# Side-chain replacements in a minibinder against an ArsR family regulator

The target is a bacterial transcriptional regulator of the ArsR family.

Target sequence: MEQIGYIKDQPNLDAIFAALADPTRRAIISKLASGDAAVGDLAQPFAMSQPAISKHLKVLEKAGLIERRVDKQKRLSHLKAEPMQAAVNWLEQYKEFWENSFDQLDTLLNELKMEEGEKPNE

Starting binder sequence: SIEELEYNIRMGKKYWKIDLDQIMEAMRKLINGEELTDKDQHALGVQGLSLTESPKYRPKAIEVAKELLQ

Predicted complex (target, then binder):
């Protein structure tokens, strides 16, 4: 099937961008990029309760952006970069598709303008 | 109309190019643990959600072009 509009195997962009739209969740991801952390370690910098942070972690986990692990009775959150990397790769291919499509449309526009000068219009 | 085609091409190119570059850069920074600028924060907090709703300019430009080619 020709895919005029899209590249195959679109990642779950809705979940990823919904998860990344919140500034607290972006800050959580930034901290996890430096290493795994427990809920208490995350809650303290944001002056938030542990249940409030856990709600954010569930959104991130559901989007596939973190995974939870148990290490010596602690639940740690670990950043999973793969879904974000896949989204970046898809967006880069999508950008190239957009640019090519608009280049072709530009060429068509120019051809139509030349033909308009040759043809009567109503 | 040719004017309608031109408008949708121009708006589609400007809108999508800006959003995609900023979003990709902000995501690369998150993956690498780099600090986000205010532009990066805006890209992820506002523009990313706009990307998940189909922007109308490219599909409209294609539709108008098809009508003009009949």
């Amino acid at each position: 099937m020709e895919q005029i509009g899209y590249i195959k195997d679109q990642p779950n962009l809705d979940a990823i961008f919904a998860a990344l739209a919140d500034p607290t969740r972006r800050a959580i991801i930034s901290k996890l990029a430096s290493g795994d952390a427990a809920v208490g370690d995350l809650a303290q910098p944001f002056a938030m309760s542990q249940p409030a942070i856990s709600k954010h972690l569930k959104v991130l986990e559901k989007a596939g952006l973190i995974e939870r692990r148990v290490d010596k009775q602690k639940r740690l959150s670990h950043l999973k970069a793969e879904p974000m990397q896949a989204a970046v790769n898809w967006l880069e291919q999508y950008k190239e598709f957009w640019e090519n499509s608009f280049d072709q449309l530009d060429t068509l526009l120019n051809e139509l303008k030349m033909e308009e000068g040759e043809k009567p219009n109503e | 109309s040719i004017e309608e085609l031109e408008y949708n091409i121009r708006m589609g190119k400007k809108y999508w190019k800006i959003d995609l570059d900023q979003i990709m850069e902000a995501m690369r920074k998150l993956i690498n643990g780099e600090e986000l600028t205010d532009k990066d924060q805006h890209a992820l907090g506002v523009q990313g959600l706009s990307l998940t709703e189909s922007p109308k300019y490219r599909p409209k430009a294609i539709e108008v072009a098809k009508e003009l080619l009949q």

All structures and binding effects described here are computed, not measured.

## 1. R58Q

Binder Arg58, in helix 3, lies against the target's aromatic Phe97, Trp98 and Phe102. For the R58Q variant, the interface is predicted to hold about as well as before. Glutamine gives up Phe97 but keeps the other rings and hydrogen-bonds to target Ser101, perhaps an even exchange. The starting sequence remains the best design so far.

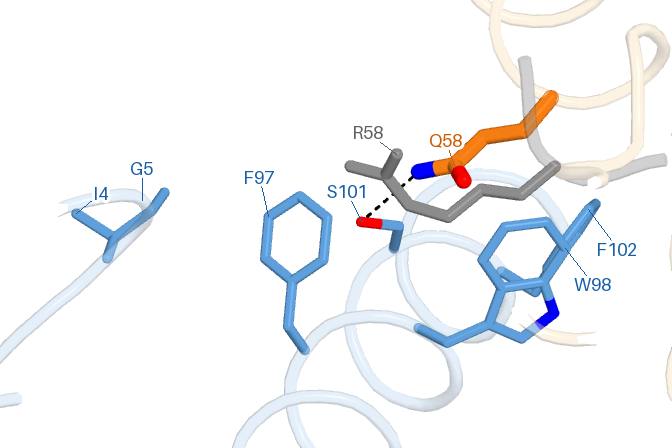
R58Q beside target Phe97, Trp98, Ser101 and Phe102, with the old side chain gray, the new one orange and target residues blue. Only one of the repeated predictions is pictured each time, with dashes for its possible hydrogen bonds; the discussion ignores those that don't recur across predictions.

## 2. I9V

In helix 1, binder Ile9 rests on target Leu105 and Leu109. The I9V variant is expected to leave the binder about as able to bind. The shorter valine only grazes target Phe102, Leu105 and Asp106, suggesting that close packing here contributes little. Ile9 stays.

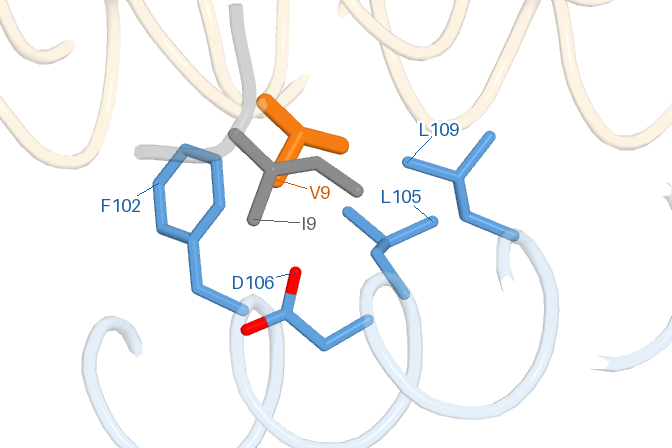
I9V near target Phe102, Leu105, Asp106 and Leu109.

## 3. L20K

Binder Leu20, in helix 2, leans on target Lys95. Against the best design so far, the L20K variant is predicted to bind far more weakly. It cannot be placed confidently on the target, so any explanation is tentative, but a positive charge beside target Lys95 could turn nonpolar contact into repulsion. The leucine is kept.

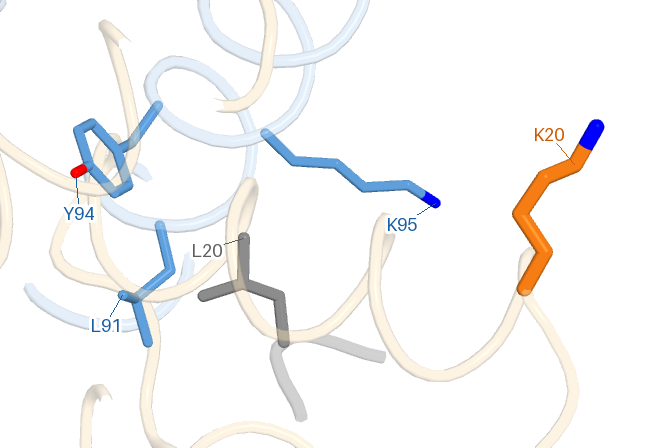
L20K, overlaid on the earlier design's pose, with target Leu91, Tyr94 and Lys95.

## 4. P55I and R58Q

In helix 3, binder Pro55 touches target Trp98, one of the rings that binder Arg58 also meets. With P55I and R58Q, predicted affinity rises, and this becomes the best design so far.

Ile55 reaches target Trp90 and Tyr94, Gln58 lies on target Trp98, and binder Thr52 gains target Leu13. Since R58Q alone is neutral, the benefit probably comes from the branched, nonpolar isoleucine fitting against aromatic rings, possibly with help from the glutamine.

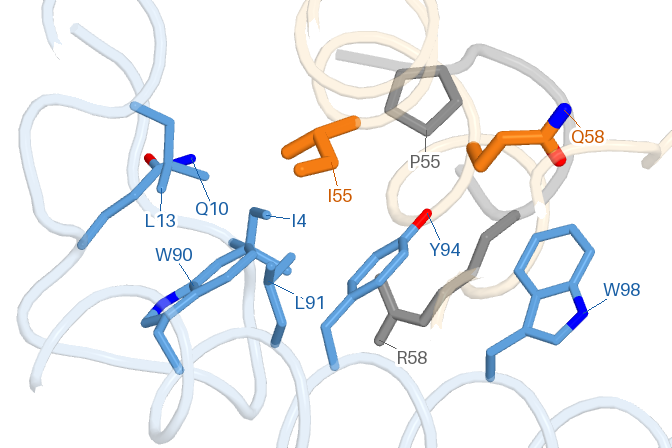
P55I and R58Q near target Trp90, Tyr94 and Trp98, with the old binder overlaid on the new pose.

## 5. N8Y

Binder Asn8, in helix 1, makes no lasting contact with the target. Introduced into this binder, N8Y is a predicted improvement for binding and is carried forward. Tyr8 only brushes target Phe102, so the contacts do not explain the gain.

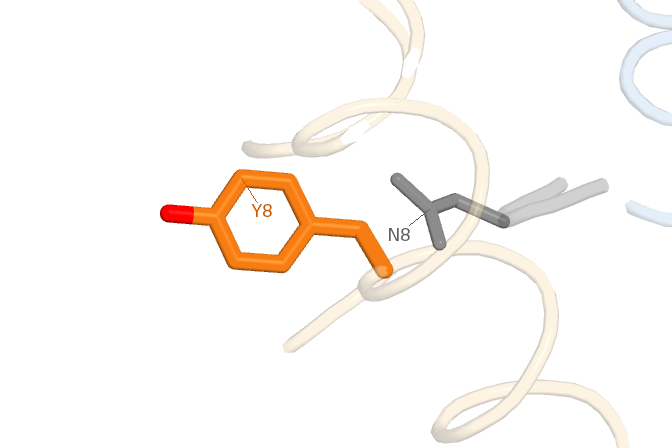
N8Y, with the old binder overlaid on the new pose and no target residue near enough to draw.

## 6. K13E and L49I

Binder Lys13, in helix 1, lies on target Phe102 and forms a salt bridge with Asp106, while binder Leu49, in helix 3, touches target Ala21. Following K13E and L49I, computed affinity is roughly maintained.

Glu13 brings a like charge close to target Asp106, and Ile49 merely skims target Phe17. However, binder Arg10 takes over the salt bridge, which may offset the cost. Neither replacement is kept.

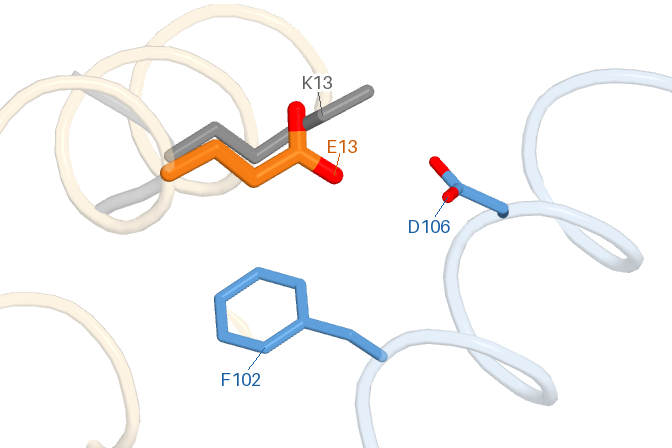
K13E beside target Phe102 and Asp106.

## 7. L30H and A65Y

Binder Leu30, in helix 2, sits against target Leu20 and Ile29; binder Ala65, in helix 3, just reaches target Leu105 and Leu108. For the variant with L30H and A65Y, the modelled interface binds far worse, and the pair is dropped.

His30 meets target Arg26 and Ile29, and Tyr65 meets target Leu108 and Leu112. Binder Ile55 loses target Trp90, and binder Leu69 loses target Leu108. Either a polar ring in a nonpolar site or crowding by tyrosine could be responsible.

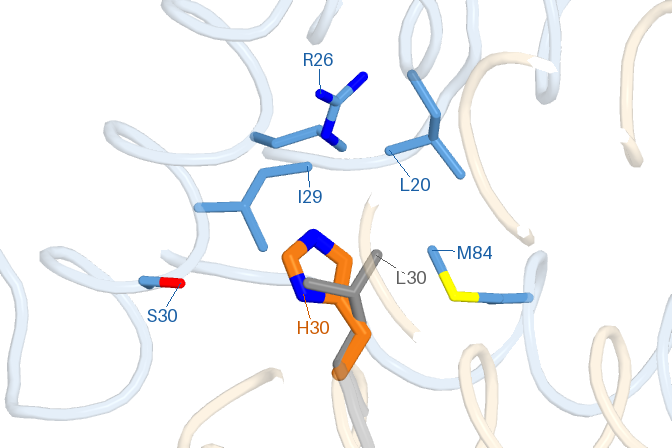
L30H among target Leu20, Arg26, Ile29 and Met84.

## 8. K13R

Binder Lys13 spans target Phe102 and Asp106. The K13R variant is predicted to leave binding ability about the same. Arginine preserves both interactions, adding a salt bridge to target Asp103 and a hydrogen bond to the backbone of Phe102. Such polar links may gain little because they replace interactions with water. Lys13 stays.

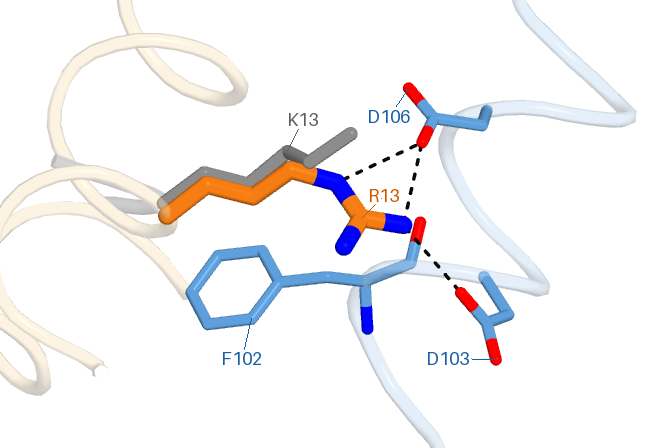
K13R with target Phe102, Asp103 and Asp106.

## 9. P59E

Binder Pro59, in helix 3, has only glancing contact with target Gly5. Compared with the best design so far, the P59E variant is predicted to bind more tightly and takes its place.

Glu59 lies against target Trp98, binder Trp16 gains target Phe102, and binder Leu49 gains target Phe17 and Ala18. No new salt bridge appears, so the likelier causes are added packing and a more regular helix, since proline lacks the backbone NH used in helical hydrogen bonds.

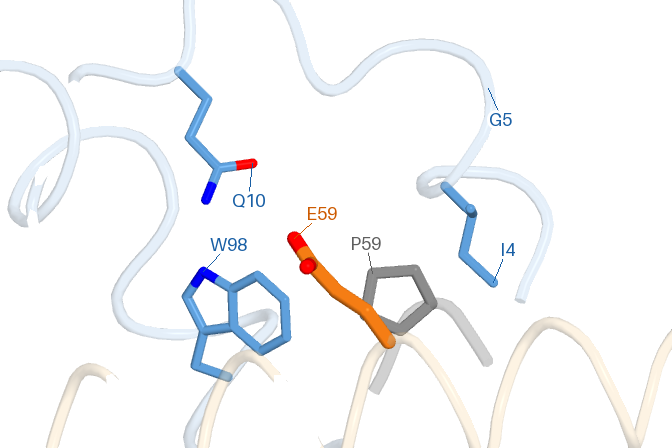
P59E near target Ile4, Gly5, Gln10 and Trp98.

## 10. L5F and A61Q

Binder Leu5, in helix 1, contacts target Leu109, and binder Ala61, in helix 3, contacts target Leu105. With L5F and A61Q, predicted affinity falls, so neither is retained.

Phe5 spreads across target Leu105, Leu108, Leu109 and Leu112, but Gln61 finds no stable partner, and contacts shift elsewhere, with binder Trp16 losing target Glu99 and Phe102. The larger side chains may alter how the binder sits, though their effects cannot be separated.

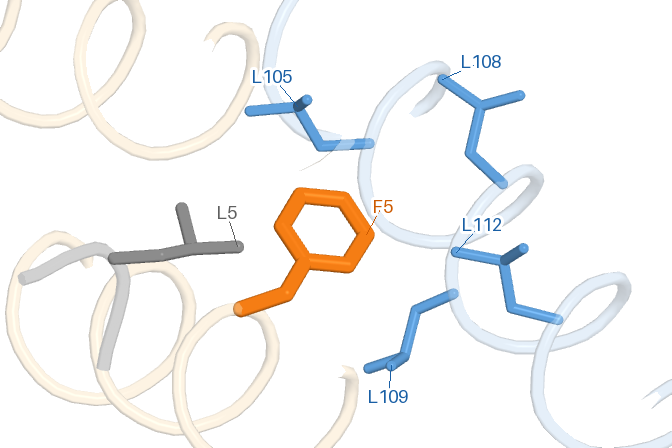
L5F with target Leu105, Leu108, Leu109 and Leu112, the old binder overlaid on the new pose.

## 11. I55P and Q58R

Binder Ile55 now rests on target Trp90 and Trp98, while binder Gln58 touches target Trp98 and Phe102 and hydrogen-bonds to Ser101. Introduced together, I55P and Q58R restore the starting residues and are a large predicted setback for binding.

Arg58 still contacts target Phe102 and bonds to Ser101, whereas Pro55 leaves both tryptophans and scarcely reaches target Tyr94. As in variant 4, this points to the packing of isoleucine. Ile55 and Gln58 stay.

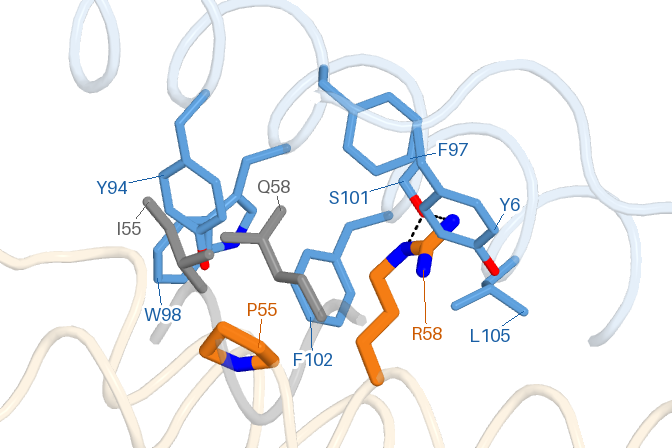
I55P and Q58R near target Tyr94, Phe97, Trp98, Ser101 and Phe102.

## 12. I9Y and L44F

Binder Ile9 meets target Leu105 and Leu109, and binder Leu44, in helix 3, lies along target Arg26. Following I9Y and L44F, computed affinity decreases relative to the best design so far, and both are set aside.

Tyr9 adds target Phe102 and a hydrogen bond to Asp106, while Phe44 adds target Phe17 and Leu20. Meanwhile, binder Lys13 loses its salt bridge and binder Leu49 loses target Ala18. The rings may win their contacts by displacing neighbors.

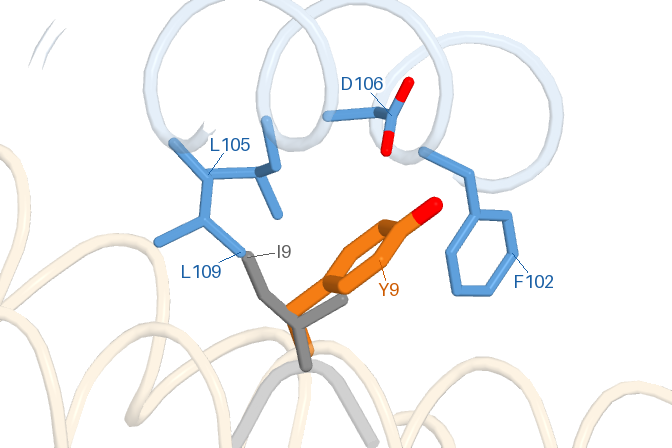
I9Y among target Phe102, Leu105, Asp106 and Leu109.

## 13. K66Y and L68M

Near the end of helix 3, binder Lys66 touches target Ile4, and binder Leu68 touches target Leu112. For the variant with K66Y and L68M, the interface is predicted to bind worse.

Neither new residue holds a steady contact, and binder Trp16 and Ile55 both lose target Trp98. Loosening the helix end may therefore disturb the aromatic patch too. The pair is not kept.

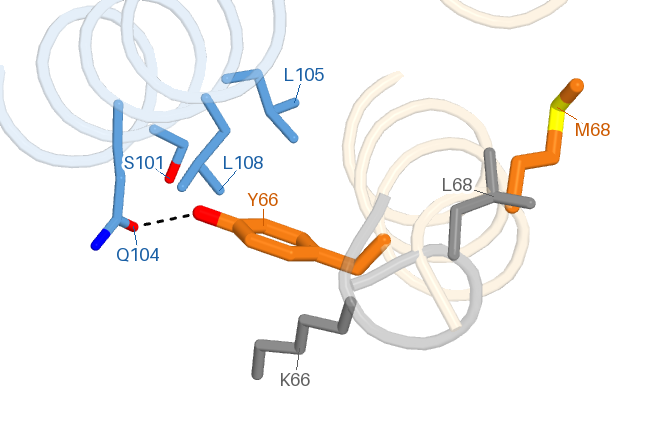
K66Y and L68M with target Ser101, Gln104, Leu105 and Leu108, the old binder overlaid on the new pose.

## 14. L20K and L30W

Binder Leu20 rests on target Lys95, while binder Leu30 meets the target's Leu20, Arg26 and Ile29. The variant with L20K and L30W is expected to leave the binder far less able to bind, and is discarded.

Lys20 has no stable partner. Trp30 keeps target Ile29 and extends to residues including Leu65, Leu79 and Met84, while binder Leu44 loses target Arg26. L20K alone fares very poorly in variant 3 and could account for this result, leaving the effect of tryptophan unknown.

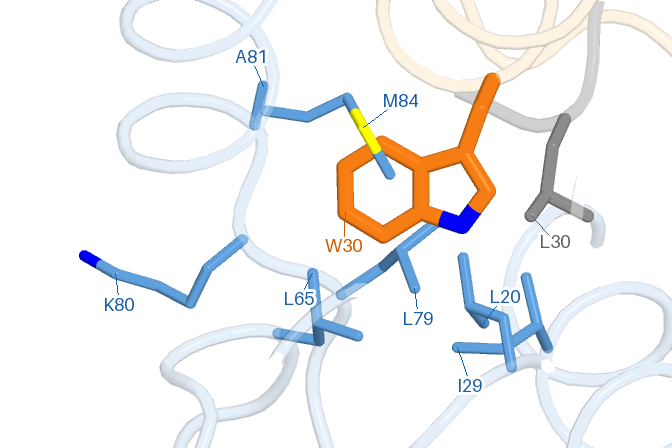
L30W among target Leu20, Ile29, Leu65, Leu79 and Met84.

## 15. L68H

Binder Leu68 lies against target Leu112. The L68H variant and the best design so far are predicted to bind about equally. Histidine keeps that contact, suggesting that this site near the binder's end tolerates some polarity. Leu68 stays.

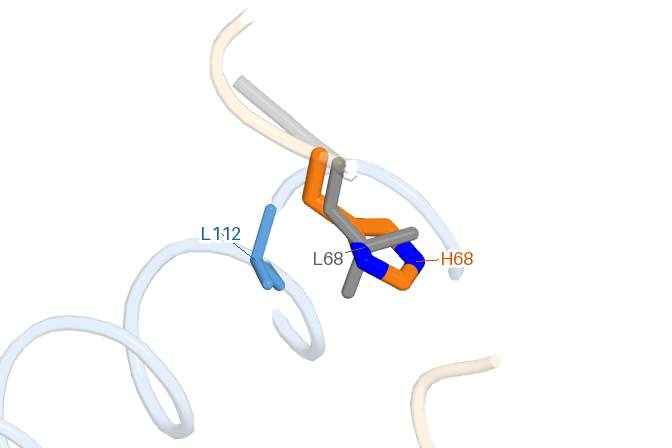
L68H beside target Leu112.

## 16. G48T and A61S

In helix 3, binder Gly48 lightly touches target Phe17, and binder Ala61 sits on target Leu105. With G48T and A61S, predicted affinity falls sharply, and neither is adopted.

Ser61 keeps its partner. Thr48 presses on target Phe17, while binder Ile23 and Leu49 lose that ring. Threonine may crowd them out, although burying the serine hydroxyl against leucine could also be costly.

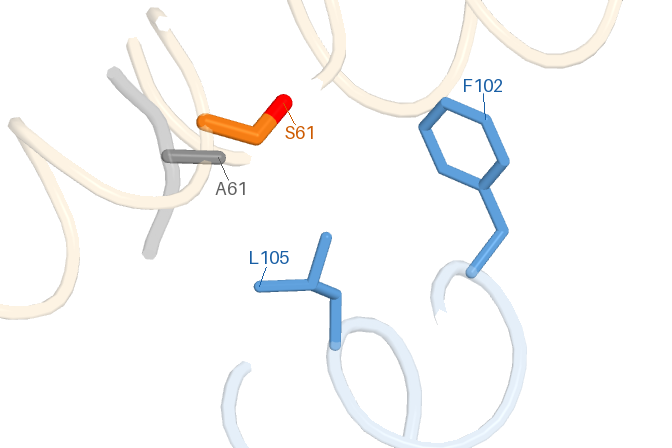
A61S near target Phe102 and Leu105.

## The resulting design and what the target favors

The best design overall carries N8Y, P55I, R58Q and P59E, and is predicted to bind far better than the start, with a confidently modelled interface.

Final binder sequence: SIEELEYYIRMGKKYWKIDLDQIMEAMRKLINGEELTDKDQHALGVQGLSLTESIKYQEKAIEVAKELLQ

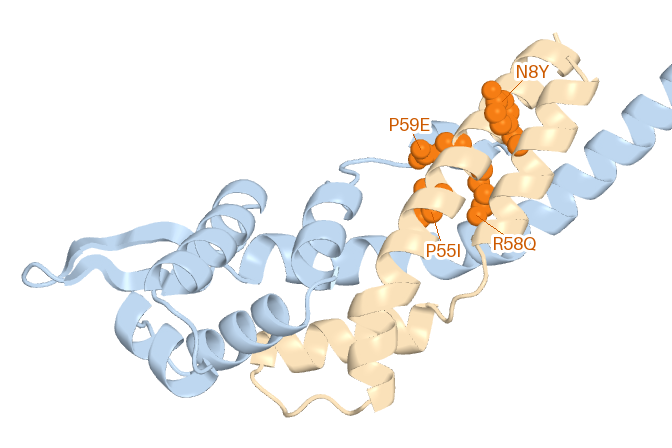
The final complex, with the target pale blue, the binder pale orange and side chains that differ from the start as orange spheres.

The predictions favor broad nonpolar coverage. Binder Trp16, Ile55, Gln58 and Glu59 gather around target Trp98, with isoleucine and glutamate preferred to the original prolines. Tyrosine is favored at binder position 8 for unclear reasons. Binder Ile23, Met27, Leu49 and Thr52 surround target Phe17, while binder Met24 and Leu30 extend the packing to target Val88 and Ile29, respectively. Binder Leu5, Ile9, Ala61, Leu68 and Leu69 line the target's leucines from Leu105 to Leu112.

Salt bridges pair binder Glu6, Lys13, Asp21, Arg28 and Lys56 with target Lys113, Asp106, Lys95, Glu92 and Asp14, respectively, although extra polar links at position 13 bring no predicted gain.

The predictions favor leucine strongly over lysine at binder position 20. Less certainly, because these replacements come in pairs, they favor keeping Gly48 and Ala61 small, retaining Leu30 and Lys66, and avoiding bulky rings at binder positions 5, 9, 44 and 65. A side chain that touches more of this target can still accompany weaker predicted binding when contacts are lost elsewhere.